# Editing a nanobody against a PA2169 family four-helix bundle

The binder covers a patch of helical surface and adjoining loops, where charged and polar side chains lie among nonpolar ones. The patch belongs to a PA2169 family four-helix-bundle protein from a Saprospiraceae bacterium, and the sequence used may be one domain of that protein. The binder is a 119-residue nanobody. All structures here are models, and every effect on binding is predicted from them rather than measured.

Target sequence: MNIEKIKSSLQDLIYRLQDAEKGYREIRMTSSNDSFNSWLDLYAEERRKMAESLEAEMKKLGGNPVVTDTFLGEMHRILINLKLNLTSSENEFPVIVDEIERGASTLIDDYQKILSDVEMPPQLVTILMDQKLLVKNELGTLTSLRDKLNKVEA

Starting nanobody: QVQLVESGGGLVQAGGSLRLSCAASGSISVIYESGWYRQAPGKQRELVATIKLLGGTNYADSVKGRFTISRDNAKNTVYLQMNSLKPEDTAVYYCRHTISEGYRPVDYWGQGTQVTVSS

The predicted pose of the binder on its target:
């Protein structure tokens, strides 16, 4: 068991979770849709709690979680691109939901890769498996979210 | 640093029109929301209209159907088209941009522009 690899793997997940939380909170500031905003508030908070849980595990291993401001968040880049390409008459919710789906899918893959490649204590394996399931459950809500956003267009 | 420049105010007869604009200058990544507020003498500042990056708009009941908020995202500029103006619309109009700084929303306000509607 390689403690430094475990800590580095946890740090990678913490960055991804914090980036996702920031993304959901940024979208929240740009949207007036009540259903989407409720969805965003719920899952931003879930991401925050997941990151805090991993920070606690990293500290138990003698690590110090790093907060970085050197990475431009992925959703922030999408909002920049939308700013440059938006017309006032276009509905861009599908673009945003597609990015949420891609981000969630990538995050699931990150959890799976760490679970496959890194030997960890059983209690940490359980935490990562539970968090991966939470992200899979979020992914499963996107069809309903898209349906609600399409009905507003009428 | 971010600075907001309002323009387009002035004196107009009732029934007339004005178009306000408010450009944000400086190092700006994302404007989450823009809006117009007004304050008449002896009254509190009130919301007139807002527009979010994803297009959602909100209007005060007193201006619905007469005022239209719009934006030019490339110029970091928000506009207020004011039609069918009434003496009750007389106020100092302030623009607001809510801008990302370190992924936090930070509000910036213009200095205000006077709109006077004569009867």
């Amino acid at each position: 068991m390689n403690i430094e690899k475990i800590k580095s793997s946890l740090q990678d997940l913490i960055y991804r979770l914090q980036d996702a939380e920031k993304g959901y909170r940024e979208i929240r500031m740009t949207s007036s849709n009540d259903s989407f905003n409720s969805w965003l508030d719920l899952y931003a908070e879930e991401r925050r709690k997941m990151a805090e849980s991993l920070e606690a595990e990293m500290k138990k291993l003698g690590g110090n979680p790093v907060v970085t401001d050197t990475f431009l968040g992925e959703m922030h880049r999408i909002l920049i691109n939308l700013k440059l390409n938006l017309t006032s008459s276009e509905n861009e919710f599908p673009v945003i939901v597609d990015e949420i789906e891609r981000g969630a899918s990538t995050l699931i893959d990150d959890y799976q890769k760490i679970l496959s490649d890194v030997e960890m204590p059983p209690q940490l394996v359980t935490i990562l498996m539970d968090q991966k399931l939470l992200v899979k459950n979020e992914l499963g809500t996107l069809t309903s979210l898209r349906d609600k956003l399409n009905k507003v267009e009428a | 640093q971010v600075q907001l420049v309002e323009s387009g105010g002035g004196l107009v007869q009732a029934g007339g029109s004005l178009r306000l604009s408010c450009a944000a200058s400086g190092s700006i990544s994302v404007i989450y929301e823009s809006g117009w507020y007004r304050q008449a003498p002896g009254k509190q500042r009130e919301l007139v209209a807002t527009i979010k990056l994803l297009g959602g708009t909100n209007y005060a009941d007193s201006v619905k159907g007469r005022f239209t908020i719009s934006r030019d995202n490339a110029k970091n500029t928000v506009y207020l088209q004011m039609n069918s103006l009434k003496p009750e619309d007389t106020a100092v109009y302030y623009c607001r941009h809510t801008i990302s700084e370190g992924y936090r929303p930070v509000d910036y306000w213009g200095q205000g522009t006077q709109v006077t509607v004569s009867s």

Numbering is sequential along each chain and follows no antibody scheme. At the start, the binder's CDR1 spans the target's E26, M29, T30, H76 and K83. CDR2 sits around target T30, and CDR3 reaches target K22, M29, H76 and the loop at F71 and G73. Every edit is to the binder, and each trial is built on and compared with the current lead, the best design so far.

## Trial 1: L53T

L53, in CDR2, rests against the target's T30 and L79. Replacing it with the shorter, more polar threonine increases predicted affinity, and the edit carries forward.

T53 keeps the contact with target T30 but no longer reaches L79. Elsewhere, binder S100 gains a hydrogen bond to target E26, while binder V30 loses touch with target H76. The shorter side chain may let the loops settle in a way that favors the new bond.

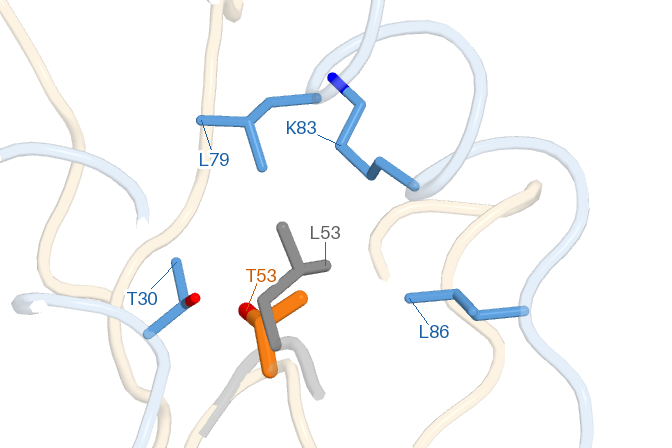
L53T near target T30, L79, K83 and L86, with the old side chain in gray, the new one in orange and target residues in blue. These views use one predicted model apiece and draw its polar contacts as dashes; the text follows the consensus of the predictions, so the two can differ.

## Trial 2: S100L

S100, in CDR3, now donates a hydrogen bond to target E26. With leucine here, predicted binding is far weaker, and serine stays.

The variant cannot be placed on the target with confidence, so its contacts are unknown. Leucine has no hydroxyl to offer, and it probably forces nonpolar bulk against a carboxylate that needs water or a polar partner.

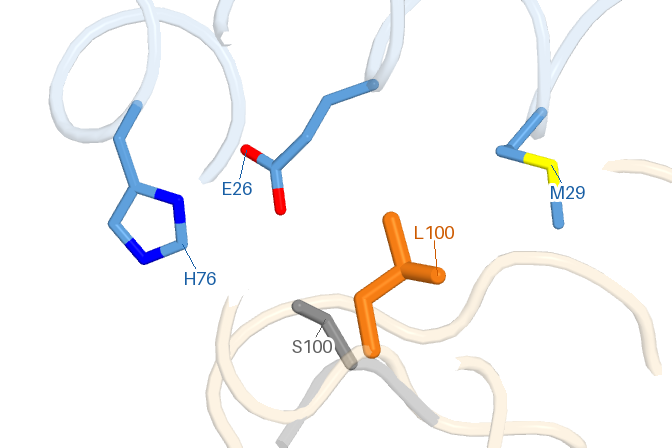
S100L laid onto the earlier design's pose, with target E26, M29 and H76.

## Trial 3: S29R

S29, in CDR1, hydrogen-bonds to target K83 through its backbone. The change to a long, positively charged arginine is predicted to be neutral, and the current lead is unchanged.

R29 forms a salt bridge with target E26 and leans on I80, while the bond to K83 is gone. The gains may simply offset that loss and the cost of immobilizing a flexible side chain.

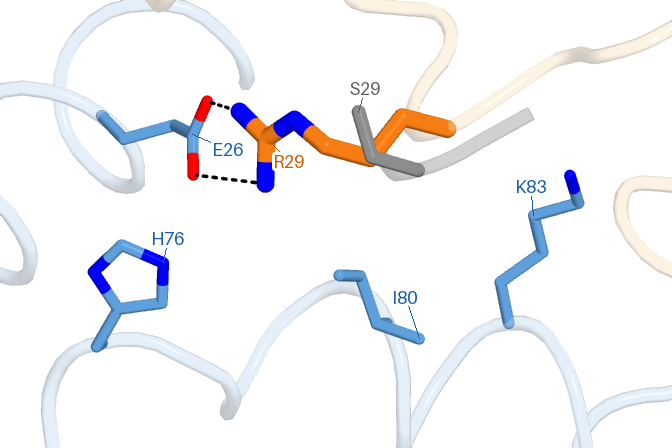
S29R with target E26, H76, I80 and K83.

## Trial 4: I28V

In the current lead, I28 of CDR1 makes a backbone hydrogen bond to target K83. Shortening it by one carbon to valine is predicted to be beneficial, and this design becomes the current lead.

V28 has no lasting contact with the target. However, binder V30 now nestles against target H76, L79 and I80. The benefit therefore seems indirect: a smaller residue at 28 may let CDR1 seat V30 on this largely nonpolar stretch of helix.

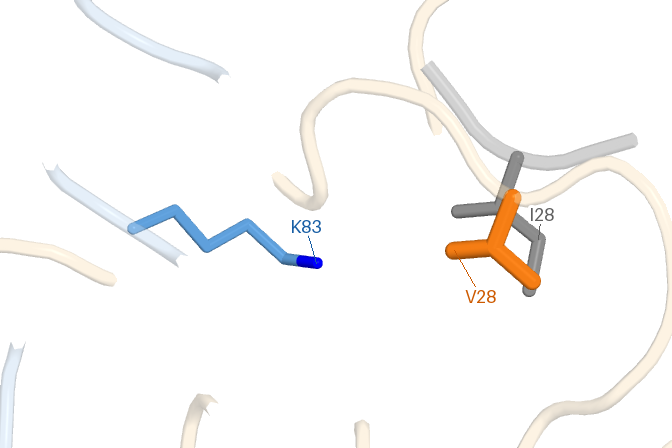
I28V beside target K83.

## Trial 5: T53L

T53 touches target T30, and this edit restores the original leucine, now alongside V28. Predicted affinity decreases, so threonine is retained.

L53 reaches target L79 again, and the backbone of binder V28 bonds to target K83, but the hydrogen bond from binder S100 to target E26 disappears. Here and in trial 1, that bond accompanies threonine and the stronger predicted binding, which suggests it matters more than the leucine's extra reach.

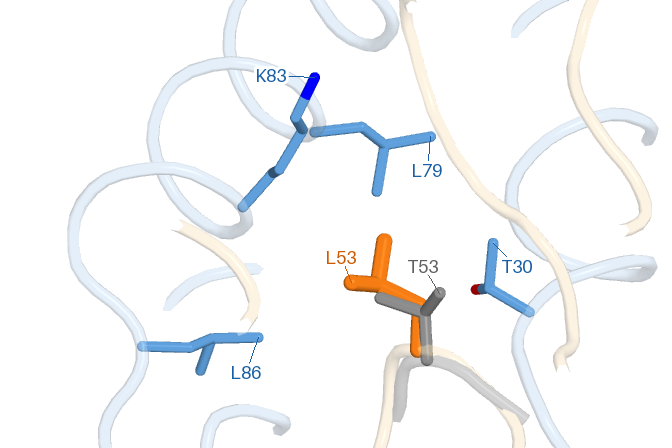
T53L with target T30, L79, K83 and L86.

## Trial 6: S29D, Y32L and G102V

In CDR1, S29 by now has no persistent target contact, while Y32 hydrogen-bonds to target E26 and lies across E26, M29 and T30. G102, in CDR3, makes no consistent contact. With aspartate, leucine and valine in these respective positions, predicted binding is stronger, and all three edits carry forward.

D29 touches and hydrogen-bonds to target H76, and its backbone bonds to K83. L32 covers the same residues as the tyrosine, without the hydrogen bond. V102 presses against target H76 and bonds to it through the backbone. Binder Y103 gains contact with target D19, G23 and F71, giving up L72 and its bond to the G73 backbone.

Engaging the histidine from both CDR1 and CDR3 is a plausible source of the gain, but this trial cannot apportion credit among the edits.

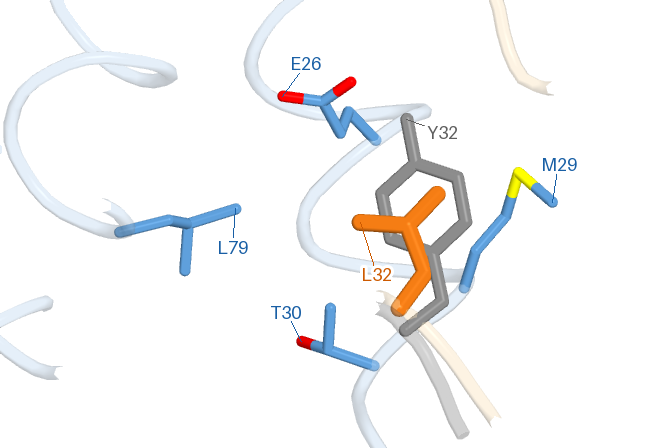
Y32L with target E26, M29, T30 and L79.

## Trial 7: G55F

G55, in CDR2, only grazes the target's T30 and S32. Introducing phenylalanine leaves predicted affinity essentially unchanged, and the edit is not kept.

F55 makes backbone hydrogen bonds with target T30 and S32, and it contacts N33, F93 and V152. Meanwhile, binder K52 loses its bond to the backbone of target M29, and binder T53 comes away from target T30. CDR2 appears to trade existing contacts for new ones of similar value.

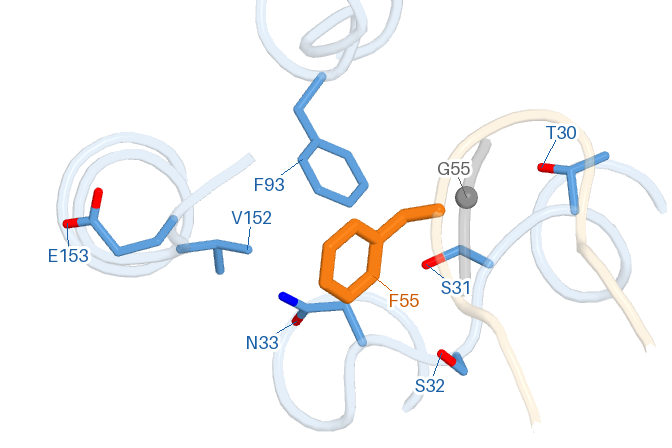
G55F with target T30, S31, S32, N33, F93, V152 and E153.

## Trial 8: S100P

S100 still hydrogen-bonds to target E26, and this time it becomes proline. The edit is predicted to be strongly deleterious and is dropped.

No reliable binding pose emerges. Like leucine, proline removes the hydroxyl, and it also constrains the CDR3 backbone. Designs with L53 hold a pose without this hydrogen bond, so the shape of the replacements probably matters as well as the lost bond.

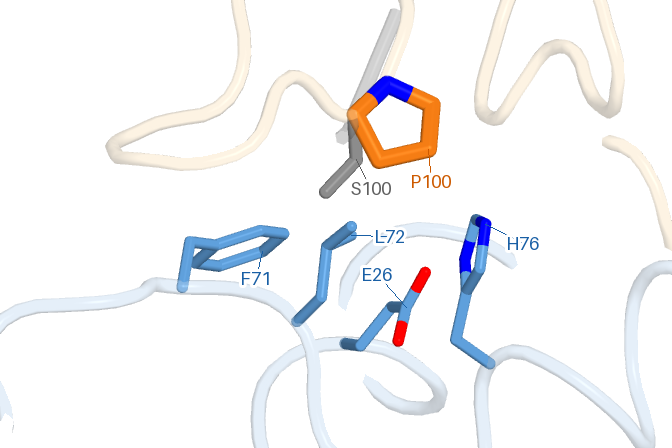
S100P with target E26, F71, L72 and H76.

## Trial 9: G56L

G56, in CDR2, makes only glancing contact with target S32. Predicted affinity decreases sharply when it becomes leucine, so glycine remains.

The model finds no dependable arrangement of the complex, and the glycine's slight contact does not explain so large an effect. The loop may need a backbone conformation that glycine adopts easily, or it may lack room for a side chain.

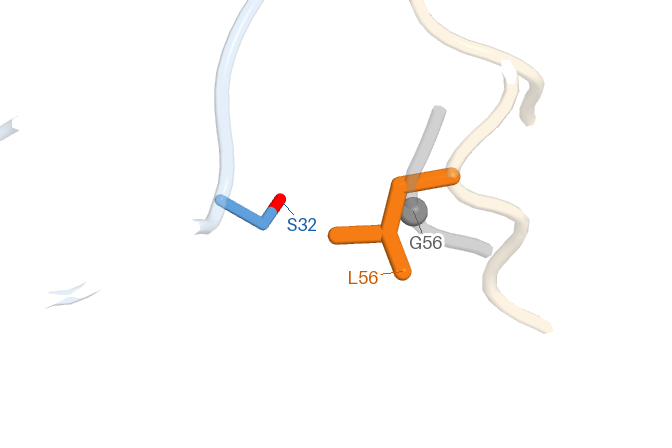
G56L beside target S32.

## Trial 10: V102Y

V102 sits against target H76 and makes a backbone hydrogen bond to it. Tyrosine in its place gives much weaker predicted binding, and the current lead stands.

Y102 merely brushes target F71 and H76. CDR1 is affected too: binder D29 loses its hydrogen bond and contact with target H76, and binder L32 leaves target E26. The ring is probably too large for the space that valine occupies, disturbing both loops.

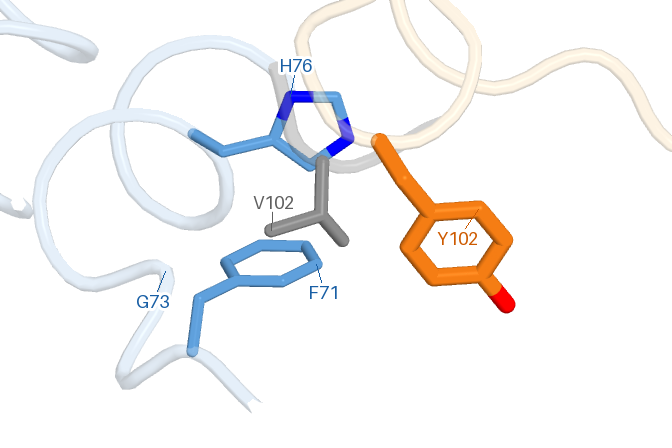
V102Y with target F71, G73 and H76.

## Trial 11: G56L, V102T and R104Y

G56 lies lightly against target S32, and V102 holds target H76. R104, in CDR3, contacts target D69, forming a salt bridge with it and a hydrogen bond to its backbone. Changing them to leucine, threonine and tyrosine, respectively, is predicted to be highly deleterious, and none is kept.

The resulting pose is too uncertain to interpret. G56L alone had a similar effect in trial 9 and could account for the result. Tyrosine cannot reproduce arginine's charge pairing, but neither that loss nor the effect of V102T can be judged separately here.

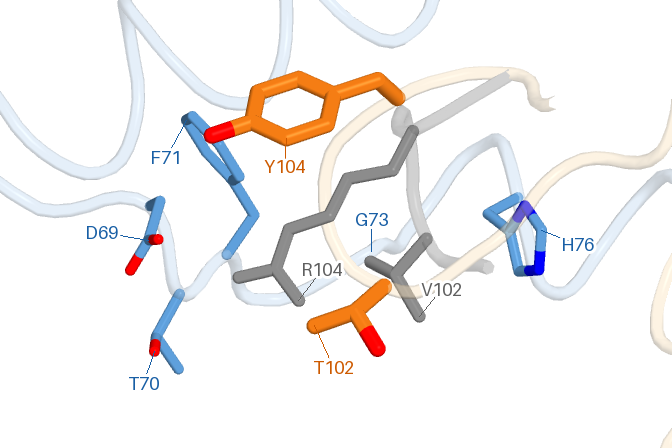
V102T and R104Y laid onto the earlier design's pose, with target D69, T70, F71, G73 and H76.

## Trial 12: L32Y

L32 lies across the target's E26, M29 and T30. Reverting it to tyrosine, with D29 and V102 still present, weakens predicted binding. Leucine stays.

Y32 recovers its hydrogen bond to target E26, but the pose shifts. Binder Y103 returns to target L72 and the G73 backbone. Binder D29 loses its close fit against target H76, and the hydrogen bonds from binder K52 to the target M29 backbone and from framework N76 to target K83 are lost.

This reversal isolates one edit from trial 6 and shows that leucine contributes in this setting, probably because its smaller size lets the surrounding contacts form.

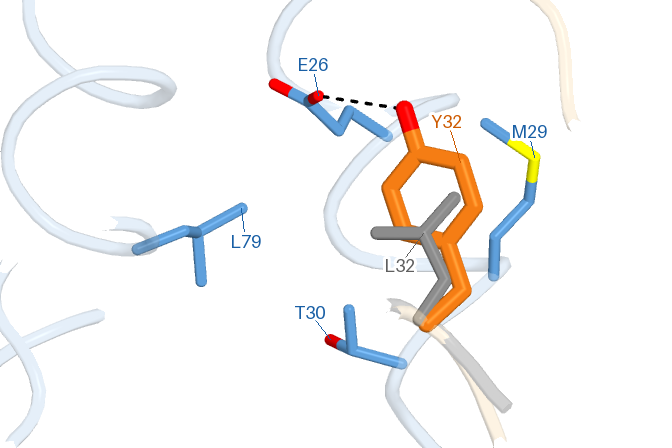
L32Y with target E26, M29, T30 and L79.

## Trial 13: L32I, L54V and T98D

L32 covers target E26, M29 and T30. L54, in CDR2, shares a backbone hydrogen bond with target T30 and fits among T30, S31, E92, F93 and I96. T98, in CDR3, scarcely reaches target M29. With isoleucine, valine and aspartate at these respective sites, predicted affinity decreases greatly, and the set is discarded.

The model gives no trustworthy pose, and no single edit can be blamed. Isoleucine branches closer to the backbone than leucine, valine may fall short of target F93 and I96, and aspartate adds a charge that may be poorly accommodated.

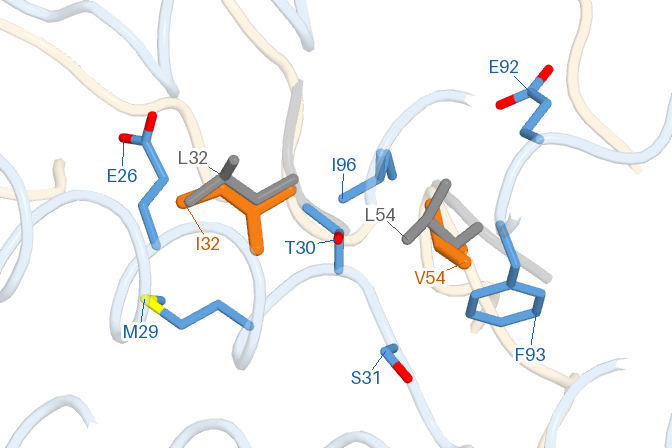
L54V and L32I laid onto the earlier design's pose, with target E26, M29, T30, S31, E92, F93 and I96.

## Trial 14: T53S, V102T and Y103I

T53 touches target T30, and V102 engages target H76. Y103, in CDR3, lies among target D19, K22, G23, E26, F71, G73 and H76. It hydrogen-bonds to D19 and the backbones of E74 and M75, and its own backbone bonds to E26. The change to serine, threonine and isoleucine, respectively, makes predicted binding far weaker, and the current lead is retained.

S53 still touches target T30, but T102 now bonds backbone to backbone with target F71, and I103 only skims D69 and T70. Binder D29 and V30 lose their fit against target H76, and framework N76 loses its bond to target K83. New contacts from binder V28 and V30 to target K83, and from binder P105 to target E26, do not compensate.

Losing the tyrosine's ring and hydroxyl is a likely cause, though the other edits may share responsibility.

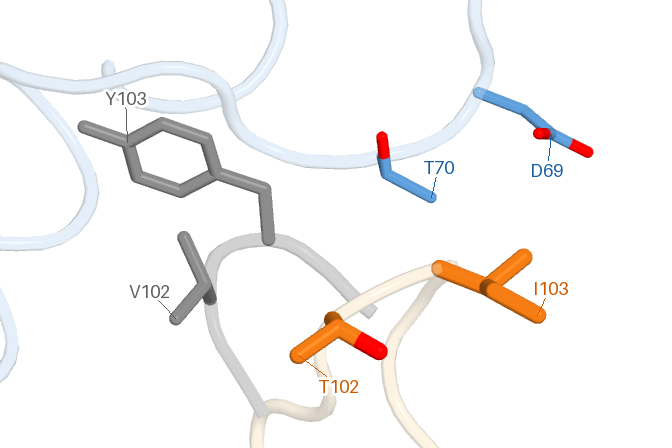
Y103I and V102T, with the old binder laid onto the new pose and target D69 and T70 drawn.

## Trial 15: V102S

V102, with its contact and backbone bond to target H76, is now replaced by serine alone. The edit is predicted to be strongly deleterious and is not adopted.

S102 turns to target T70, touching it and bonding to its backbone. Binder S100 gains contact with target E26, but binder Y103 loses target D19, F71 and G73. Threonine at 102 also moved toward this target loop in trial 14, so a small polar side chain may draw CDR3 out of position. With tyrosine seemingly too large and glycine making no firm contact, a compact nonpolar residue appears to fit best.

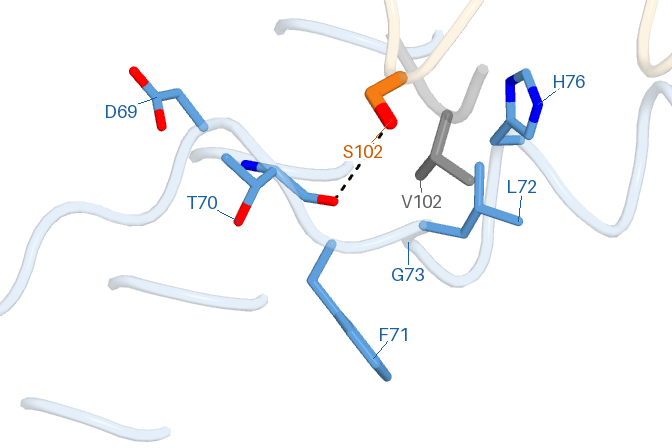
V102S with target D69, T70, F71, L72, G73 and H76.

## The best design

The best design is the one from trial 6, carrying I28V, S29D, Y32L, L53T and G102V. Its predicted binding is far stronger than that of the starting nanobody, and its interface is modelled with confidence.

Final nanobody: QVQLVESGGGLVQAGGSLRLSCAASGSVDVILESGWYRQAPGKQRELVATIKTLGGTNYADSVKGRFTISRDNAKNTVYLQMNSLKPEDTAVYYCRHTISEVYRPVDYWGQGTQVTVSS

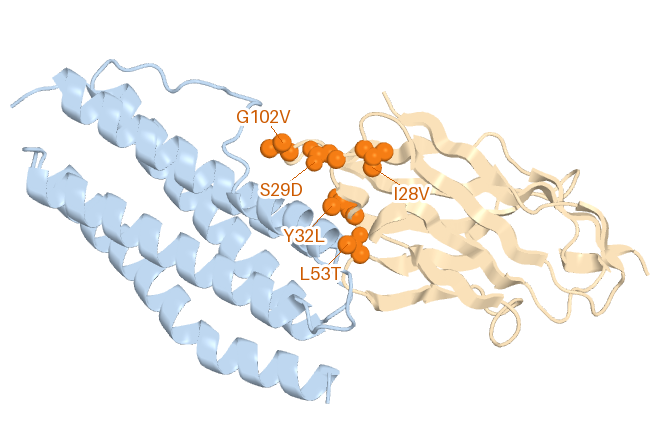
The whole final complex, with the target in pale blue, the binder in pale orange and the side chains that differ from the start as orange spheres.

## What this target wants from a binder

Around target H76, the predictions favor a compact nonpolar valine at binder position 102, with V30 extending the contact to target L79 and I80. Binder D29 adds a hydrogen bond to the histidine, although aspartate was never tested alone. Along target E26, M29 and T30, they favor a small hydrogen-bond donor at binder 100 and leucine over tyrosine at 32. The shorter V28 and T53 are also preferred, apparently because they help other residues settle.

The favored model also uses the ring and hydroxyl of binder Y103 between target D19 and H76, the nonpolar reach of L54 toward target F93 and I96, and the positive charge of R104 at target D69. These residues were changed only in combinations, so the case for keeping them rests mainly on their modelled contacts.

The predictions argue against leucine or proline at binder 100, tyrosine or serine at 102, and leucine in place of G56. Added contacts from R29 or F55 bring no predicted gain. Overall, the models favor side chains sized so that all three CDRs can hold their contacts at once.